The target is a DinB family protein from Peribacillus.

Target sequence: MESVADLQKRWERHRHVLQEVLKKIDDEYLHFSPWDGGMPLSALVIHITVSFDLFLAKVQNNPFTSSAPMDAHSMDELRSYFNQATEKTLQSFQGLSAENLGMTIEINEMEDTGANWLSTAIDHEIHHKGQVFTYARIVGVDSLPFFITKP

Starting minibinder sequence: MTILERARIEAERIRRKYQTGKMTKAELKEAAEELKKLEELTKGDPELSAMVSKLLSNVLGEINAKEMAFNGN

Predicted starting complex, target first:
């Protein structure tokens, strides 16, 4: 079973890659979507932060709160938001305990342990990270980082 | 009791319930509808209006985040 530190480290190794990918995407692609009705890039990136923080708040038995903008107006704004949201999430991890991981938590009318919910949250972020890599490839980024941070 | 005093009491009741972190999706949707009504009733009190709008934003944000996370988007 993963400890709090193990879960945080696994999440950080994926989140840091997303921070690097966002540096490589030009401003003209802020709202890029690969198909009609697909999430624009800005919405996808905001969703990544909001959904992870929802899971983390529920595992900690805290209310969900959001400071996410409805939309970003530039890639600089999106990157700044993403970095600030990441720091807030890191601070929230400091309140996460082994007891939280062992308790049964209900999210969206489903029950699981806190550890399993947080693992689900990480899996969900990895899923969307794959989408961000695909978006970046489609818009012409040619030097993407390795998919997980190096030791 | 004035309309604003009643609105404050109801908004604070919803806020307290929300702060438990345990509202179901159905309860969140009901709260959103009540908060929309309270947003109209509180326009005359900027501080109360700001609190109601922030709470509504959090409630709608949670509903949307759950729908996006659990519906395969």
């Amino acid at each position: 079973m993963e400890s709090v530190a193990d879960l945080q480290k696994r999440w950080e190794r994926h989140r840091h890659v997303l921070q690097e990918v966002l540096k490589k995407i030009d401003d003209e692609y802020l709202h890029f979507s690969p198909w009609d009705g697909g999430m624009p890039l800005s919405a996808l990136v905001i969703h990544i932060t909001v959904s992870f923080d929802l899971f983390l708040a529920k595992v900690q038995n805290n209310p969900f709160t959001s400071s996410a903008p409805m939309d970003a107006h530039s890639m600089d704004e999106l990157r700044s938001y993403f970095n600030q949201a990441t720091e807030k999430t890191l601070q929230s991890f400091q309140g996460l305990s082994a007891e939280n991981l062992g308790m049964t938590i209900e999210i969206n009318e489903m029950e699981d342990t806190g550890a399993n919910w947080l693992s689900t949250a990480i899996d969900h972020e990895i899923h969307h990270k794959g989408q961000v890599f695909t978006y970046a490839r489609i818009v012409g980024v040619d030097s993407l980082p390795f998919f997980i941070t190096k030791p | 009791m004035t309309i604003l005093e009643r609105a404050r009491i109801e908004a604070e009741r919803i806020r307290r319930k929300y702060q438990t972190g345990k509202m179901t999706k159905a309860e969140l949707k009901e709260a959103a509808e009540e908060l929309k009504k309270l947003e109209e009733l509180t326009k005359g009190d900027p501080e109360l209006s700001a609190m109601v709008s922030k709470l509504l934003s959090n409630v709608l944000g949670e509903i949307n985040a759950k729908e996006m996370a659990f519906n395969g988007n």

All structures and outcomes here are computed, not measured, so every statement about binding is a prediction from a modelled interface.

The first variant puts alanine in place of Gly21, a binder loop residue whose backbone hydrogen-bonds to the target's Lys58. The modelled interface deteriorates sharply, and the binder has no reliable placement. The contacts do not explain why one methyl group costs so much. The starting design remains the parent.

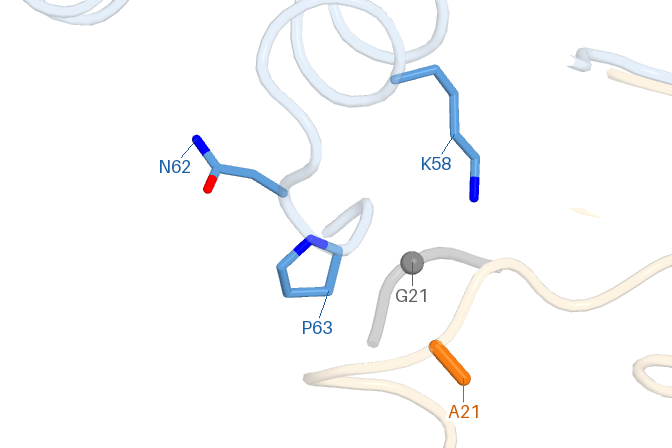
Alanine at binder position 21, laid onto the parent's pose near target Lys58, Asn62 and Pro63, with the old side chain gray, the new one orange and target residues blue. Only one of the repeated predictions is pictured each time, with dashes for its possible hydrogen bonds; some don't hold up in repeat predictions, and the text doesn't count them.

In the binder's third helix, tyrosine goes in place of Ala69 and serine in place of Phe70. Both old residues touch target Phe55, and Phe70 also meets Ile107, Asn108, Met110 and Trp117. The result is a predicted loss. The binder shifts, Tyr69 lies against target Met110, and Ser70 finds no lasting partner. Removing a ring from this largely nonpolar patch is a likely cost, though the two changes cannot be separated.

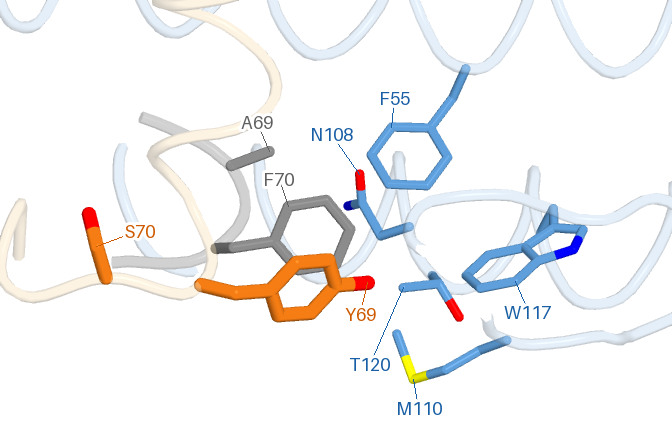
Tyr69 and Ser70 near target Phe55, Met110 and Trp117, with the old binder laid onto the new pose.

Next come valine in place of Gln19, a first-helix residue that grazes target Pro63, and glycine in place of Glu62, which rests on target Leu54 and Phe64 and forms a salt bridge with Lys58. The calculation strongly disfavors the pair and yields no dependable pose. Glycine probably both forfeits those side-chain contacts and loosens the third helix.

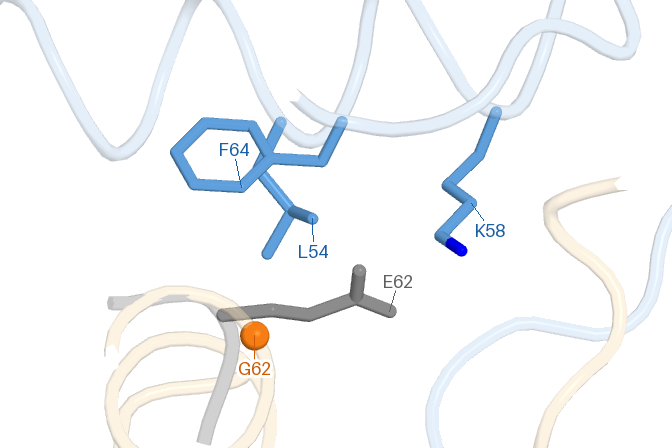
Gly62 laid onto the parent's pose beside target Leu54, Lys58 and Phe64.

Another variant has tyrosine in place of Glu62, the salt-bridging residue, and isoleucine in place of Ala69, which touches target Phe55. The modelled interface improves, and this becomes the parent. Tyr62 packs against target Leu54, Lys58 and Phe64, while Ile69 reaches Ser51 as well as Phe55. Together they suggest that fuller nonpolar coverage here can outweigh a salt bridge.

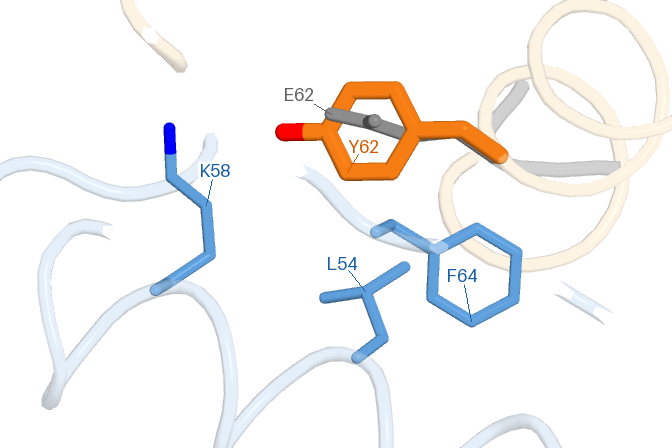
Tyrosine in place of Glu62, with target Leu54, Lys58 and Phe64.

At the binder's C-terminus, aspartate goes in place of Asn73, whose backbone hydrogen-bonds to target His47 and His124. A large predicted loss follows. Asp73 only brushes the surface, and binder Tyr18 and Lys54 lose contacts farther away. An extra negative charge beside the terminal carboxylate may unsettle the end of the chain.

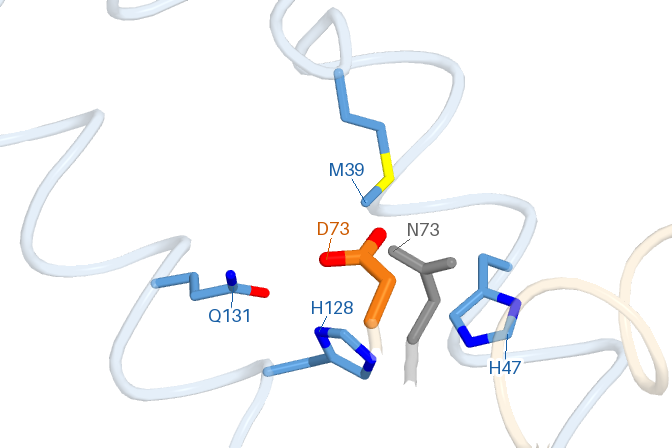
Aspartate in place of Asn73, near target Met39, His47, His128 and Gln131.

Arginine in place of Tyr62 is paired with threonine in place of Ile69, altering the side chains that cover target Leu54, Lys58 and Phe64, and Ser51 and Phe55, respectively. This variant is far inferior by the score, with no trustworthy pose. Arginine would bring positive charge near target Lys58 and threonine offers less nonpolar surface, so either may contribute.

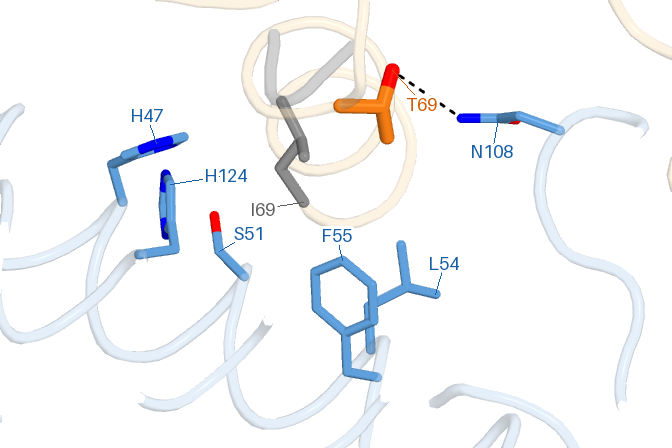
Threonine in place of Ile69, near target Ser51, Leu54 and Phe55.

The next changes are asparagine in place of Lys54 and tryptophan in place of Asn58. Both old binder residues hydrogen-bond to the backbone of target Ser66, and Asn58 also leans on Thr65. The combination is computed to be highly unfavorable, and its placement is uncertain. A shortened side chain may fail to reach this target loop, while a bulky indole may crowd it.

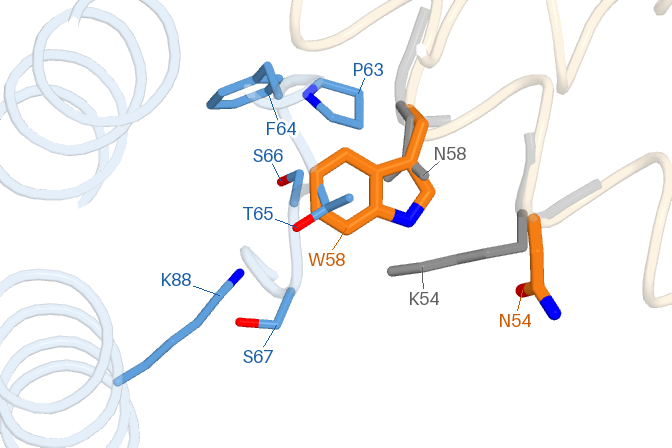
Asn54 and Trp58 laid onto the parent's pose along the target loop from Pro63 to Ser67.

Aspartate in place of Asn58 alone revisits the binder's contact with target Thr65 and Ser66. It brings a predicted gain and is carried forward. The partners are the same, so the contacts do not explain the gain, although a carboxylate may accept a backbone hydrogen bond more strongly than an amide does.

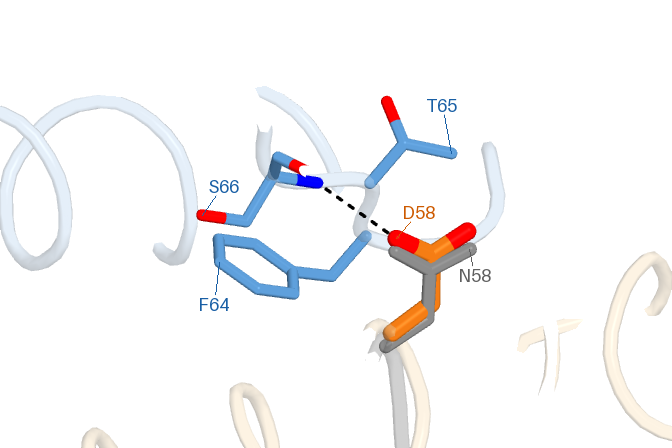
Aspartate in place of Asn58, with target Phe64, Thr65 and Ser66.

Histidine in place of Asp58, on that same target loop, comes with threonine in place of Ile69, which packs against target Ser51 and Phe55. The modelled interface deteriorates. His58 keeps the bond to target Ser66, and Thr69 hydrogen-bonds to Ser51 while touching Phe55 and His124, but binder Tyr18, Lys54 and Lys66 each lose a contact. The new polar bond apparently does not repay the disturbance.

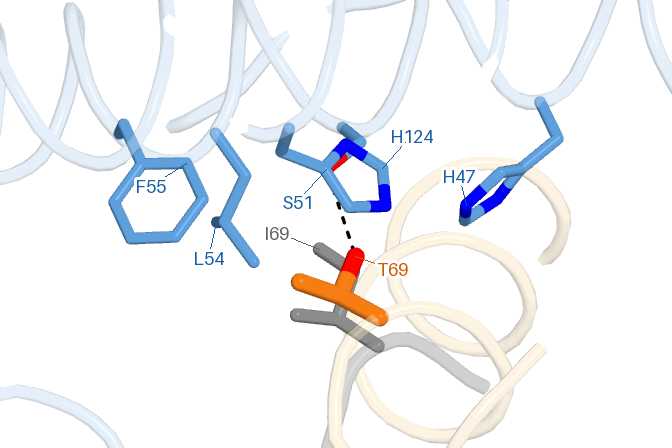
Threonine in place of Ile69, among target His47, Ser51, Phe55 and His124.

Arginine in place of Lys22 alters a binder loop residue with no persistent target contact in the parent. The score is essentially unchanged, and the parent is kept. Arg22 is equally unengaged, as might be expected when one exposed positive side chain replaces another.

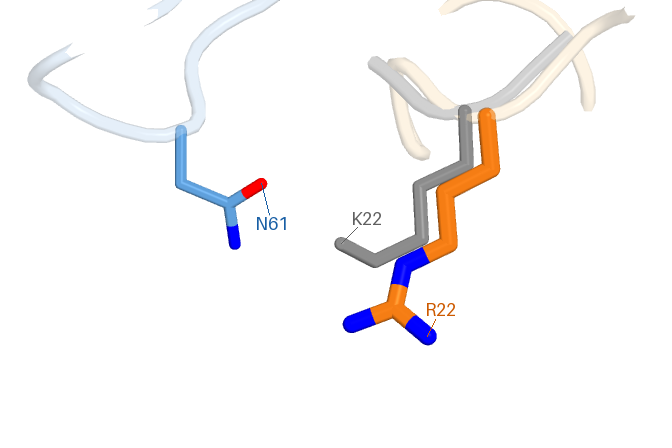
Arginine in place of Lys22, near target Asn61.

Asparagine in place of Asp58, the partner of target Thr65 and Ser66, is combined with arginine in place of Met68, which lies against target His47. The predicted loss is large, and no convincing pose emerges. Undoing the favorable aspartate probably contributes, but the arginine's share is unknown.

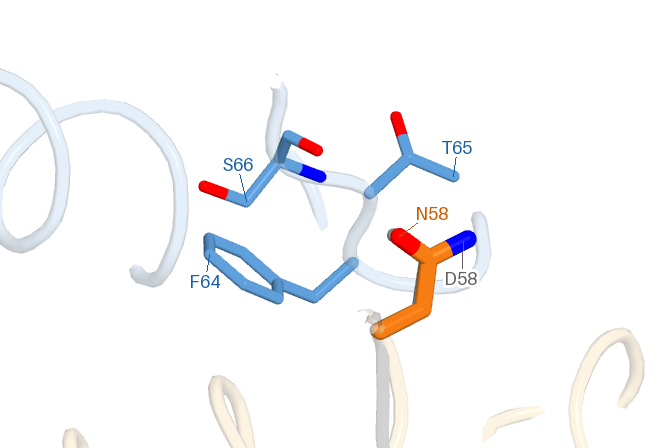
Asn58 laid onto the parent's pose beside target Phe64, Thr65 and Ser66.

The following variant carries tyrosine in place of Gly61, which skims target Phe64, and serine in place of Phe70, which covers target Phe55, Ile107, Asn108 and Met110. It is inferior by the score. Tyr61 packs against target Ile46, Val50, Phe64 and Ala68 and hydrogen-bonds to the backbone of Pro69, whereas Ser70 merely grazes Asn108. Losing the phenyl ring seems to cost more than the tyrosine supplies.

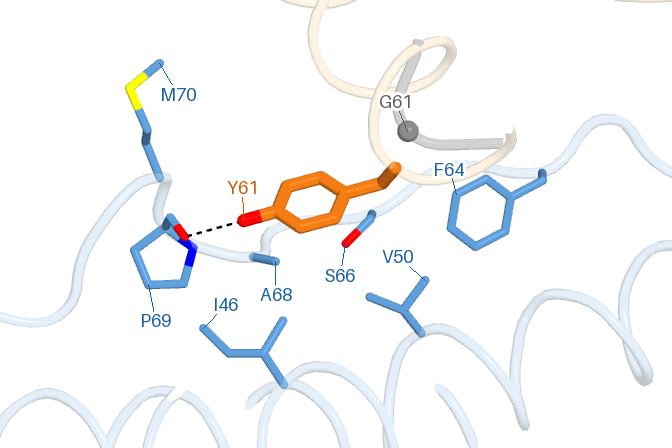
Tyrosine in place of Gly61, with target Ile46, Val50, Phe64, Ala68 and Pro69.

Tryptophan in place of Phe70, on the same nonpolar patch, accompanies alanine in place of Asn73, whose backbone bonds to target His47 and His124. The calculation heavily disfavors this variant. Trp70 touches target Asn108, Met110 and Trp117 but leaves Phe55 and Ile107, and Ala73 loses the histidine bonds. The larger ring may fit poorly, the terminus may need asparagine, or both.

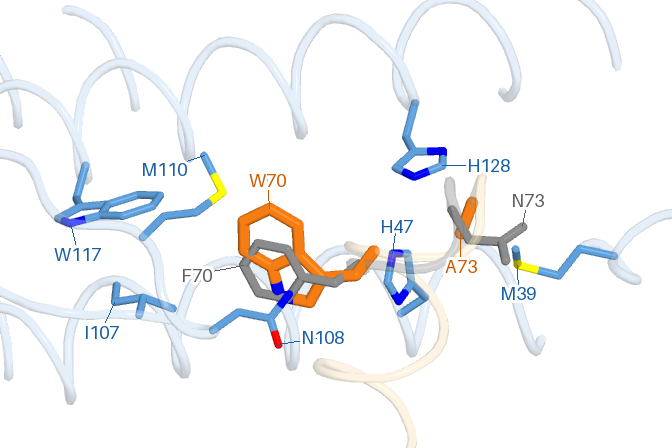
Trp70 and Ala73, with target His47, Ile107, Asn108, Met110 and Trp117.

Threonine in place of Gly21, whose backbone bonds to target Lys58, is tested with arginine in place of Met68, the neighbor of target His47. The pair is computed to be favorable and becomes the parent. Thr21 keeps the backbone bond and nestles against target Asn61, Asn62 and Pro63, while Arg68 spans Met39 and His47. Binder Phe70 also regains target Trp117. The added packing is a plausible cause, though neither change can be credited alone. Position 21 evidently tolerates a side chain, leaving alanine's result unexplained.

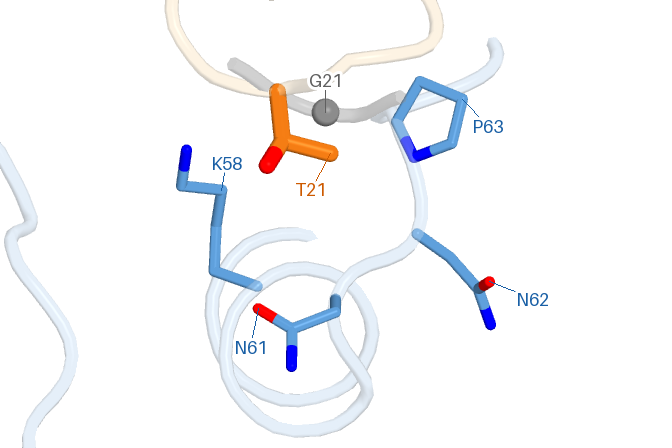
Threonine in place of Gly21, with target Lys58, Asn61, Asn62 and Pro63.

Asparagine in place of Asp58, beside target Thr65 and Ser66, is now joined by aspartate in place of Asn73, which in this parent hydrogen-bonds to target His47, His127 and His128. The modelled interface deteriorates markedly. Asn58 retains its partners, but Asp73 disengages, and binder Thr21, Lys54 and Tyr62 each lose a contact. This agrees with the earlier single changes, which favored aspartate at 58 and asparagine at 73.

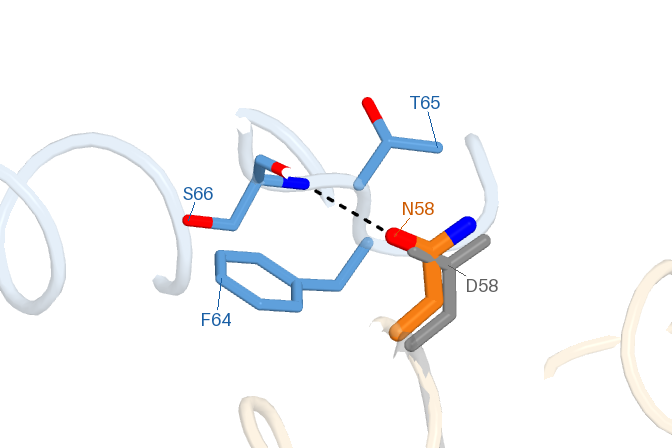
Asparagine in place of Asp58, with target Phe64, Thr65 and Ser66.

In the third helix, histidine goes in place of Ser57, which scarcely reaches target Ser66, and alanine in place of Lys66, which rests on target Asn108. The calculation favors this variant, and both changes are kept. His57 packs against target Ser66 and hydrogen-bonds to the backbones of Ser66 and Ala68, while Ala66 only brushes Leu54. The firmer hold on the loop may account for the gain, as may removing a positive charge that lay near target Lys58 in the starting design.

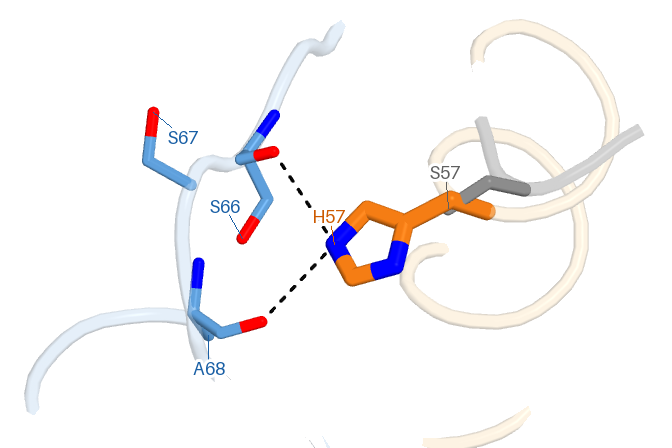
Histidine in place of Ser57, with target Ser66, Ser67 and Ala68.

This variant is the best overall, far superior to the start by the score and with a confidently predicted interface. It carries Thr21, His57, Asp58, Tyr62, Ala66, Arg68 and Ile69.

Final sequence: MTILERARIEAERIRRKYQTTKMTKAELKEAAEELKKLEELTKGDPELSAMVSKLLHDVLGYINAAERIFNGN

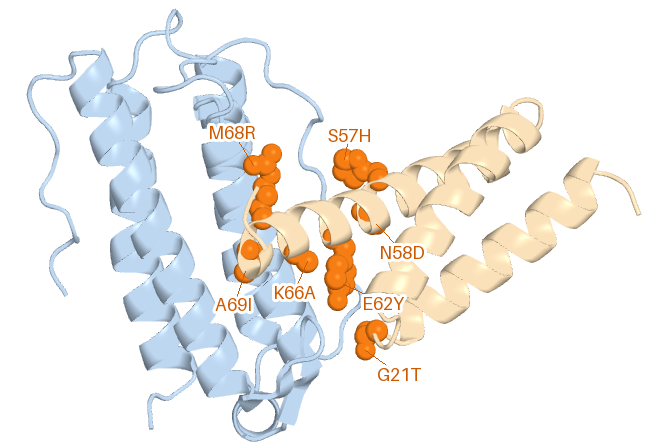
The final complex, with the target pale blue, the binder pale orange and side chains that differ from the start as orange spheres.

The predictions favor a binder that combines nonpolar packing with hydrogen bonds to the target's exposed loop backbone. For packing, they favor an aromatic side chain such as tyrosine at binder position 62, over target Leu54, Lys58 and Phe64; a branched hydrophobe at 69, against Ser51 and Phe55; and phenylalanine at 70, between Phe55, Ile107, Met110 and Trp117. Around target Ser66, they favor the polar set of binder Lys54, His57 and Asp58. Binder Tyr18 and Thr21 hold the neighboring stretch around target Pro63, Arg68 lies over target Met39 and His47, and position 66 can be small.

The calculation disfavors alanine at binder position 21 and aspartate at 73, each tested alone, so the terminal asparagine is worth keeping. With less certainty, because they came in pairs, it also argues against glycine or arginine at 62, large rings at 58, threonine or tyrosine at 69, and serine or tryptophan at 70.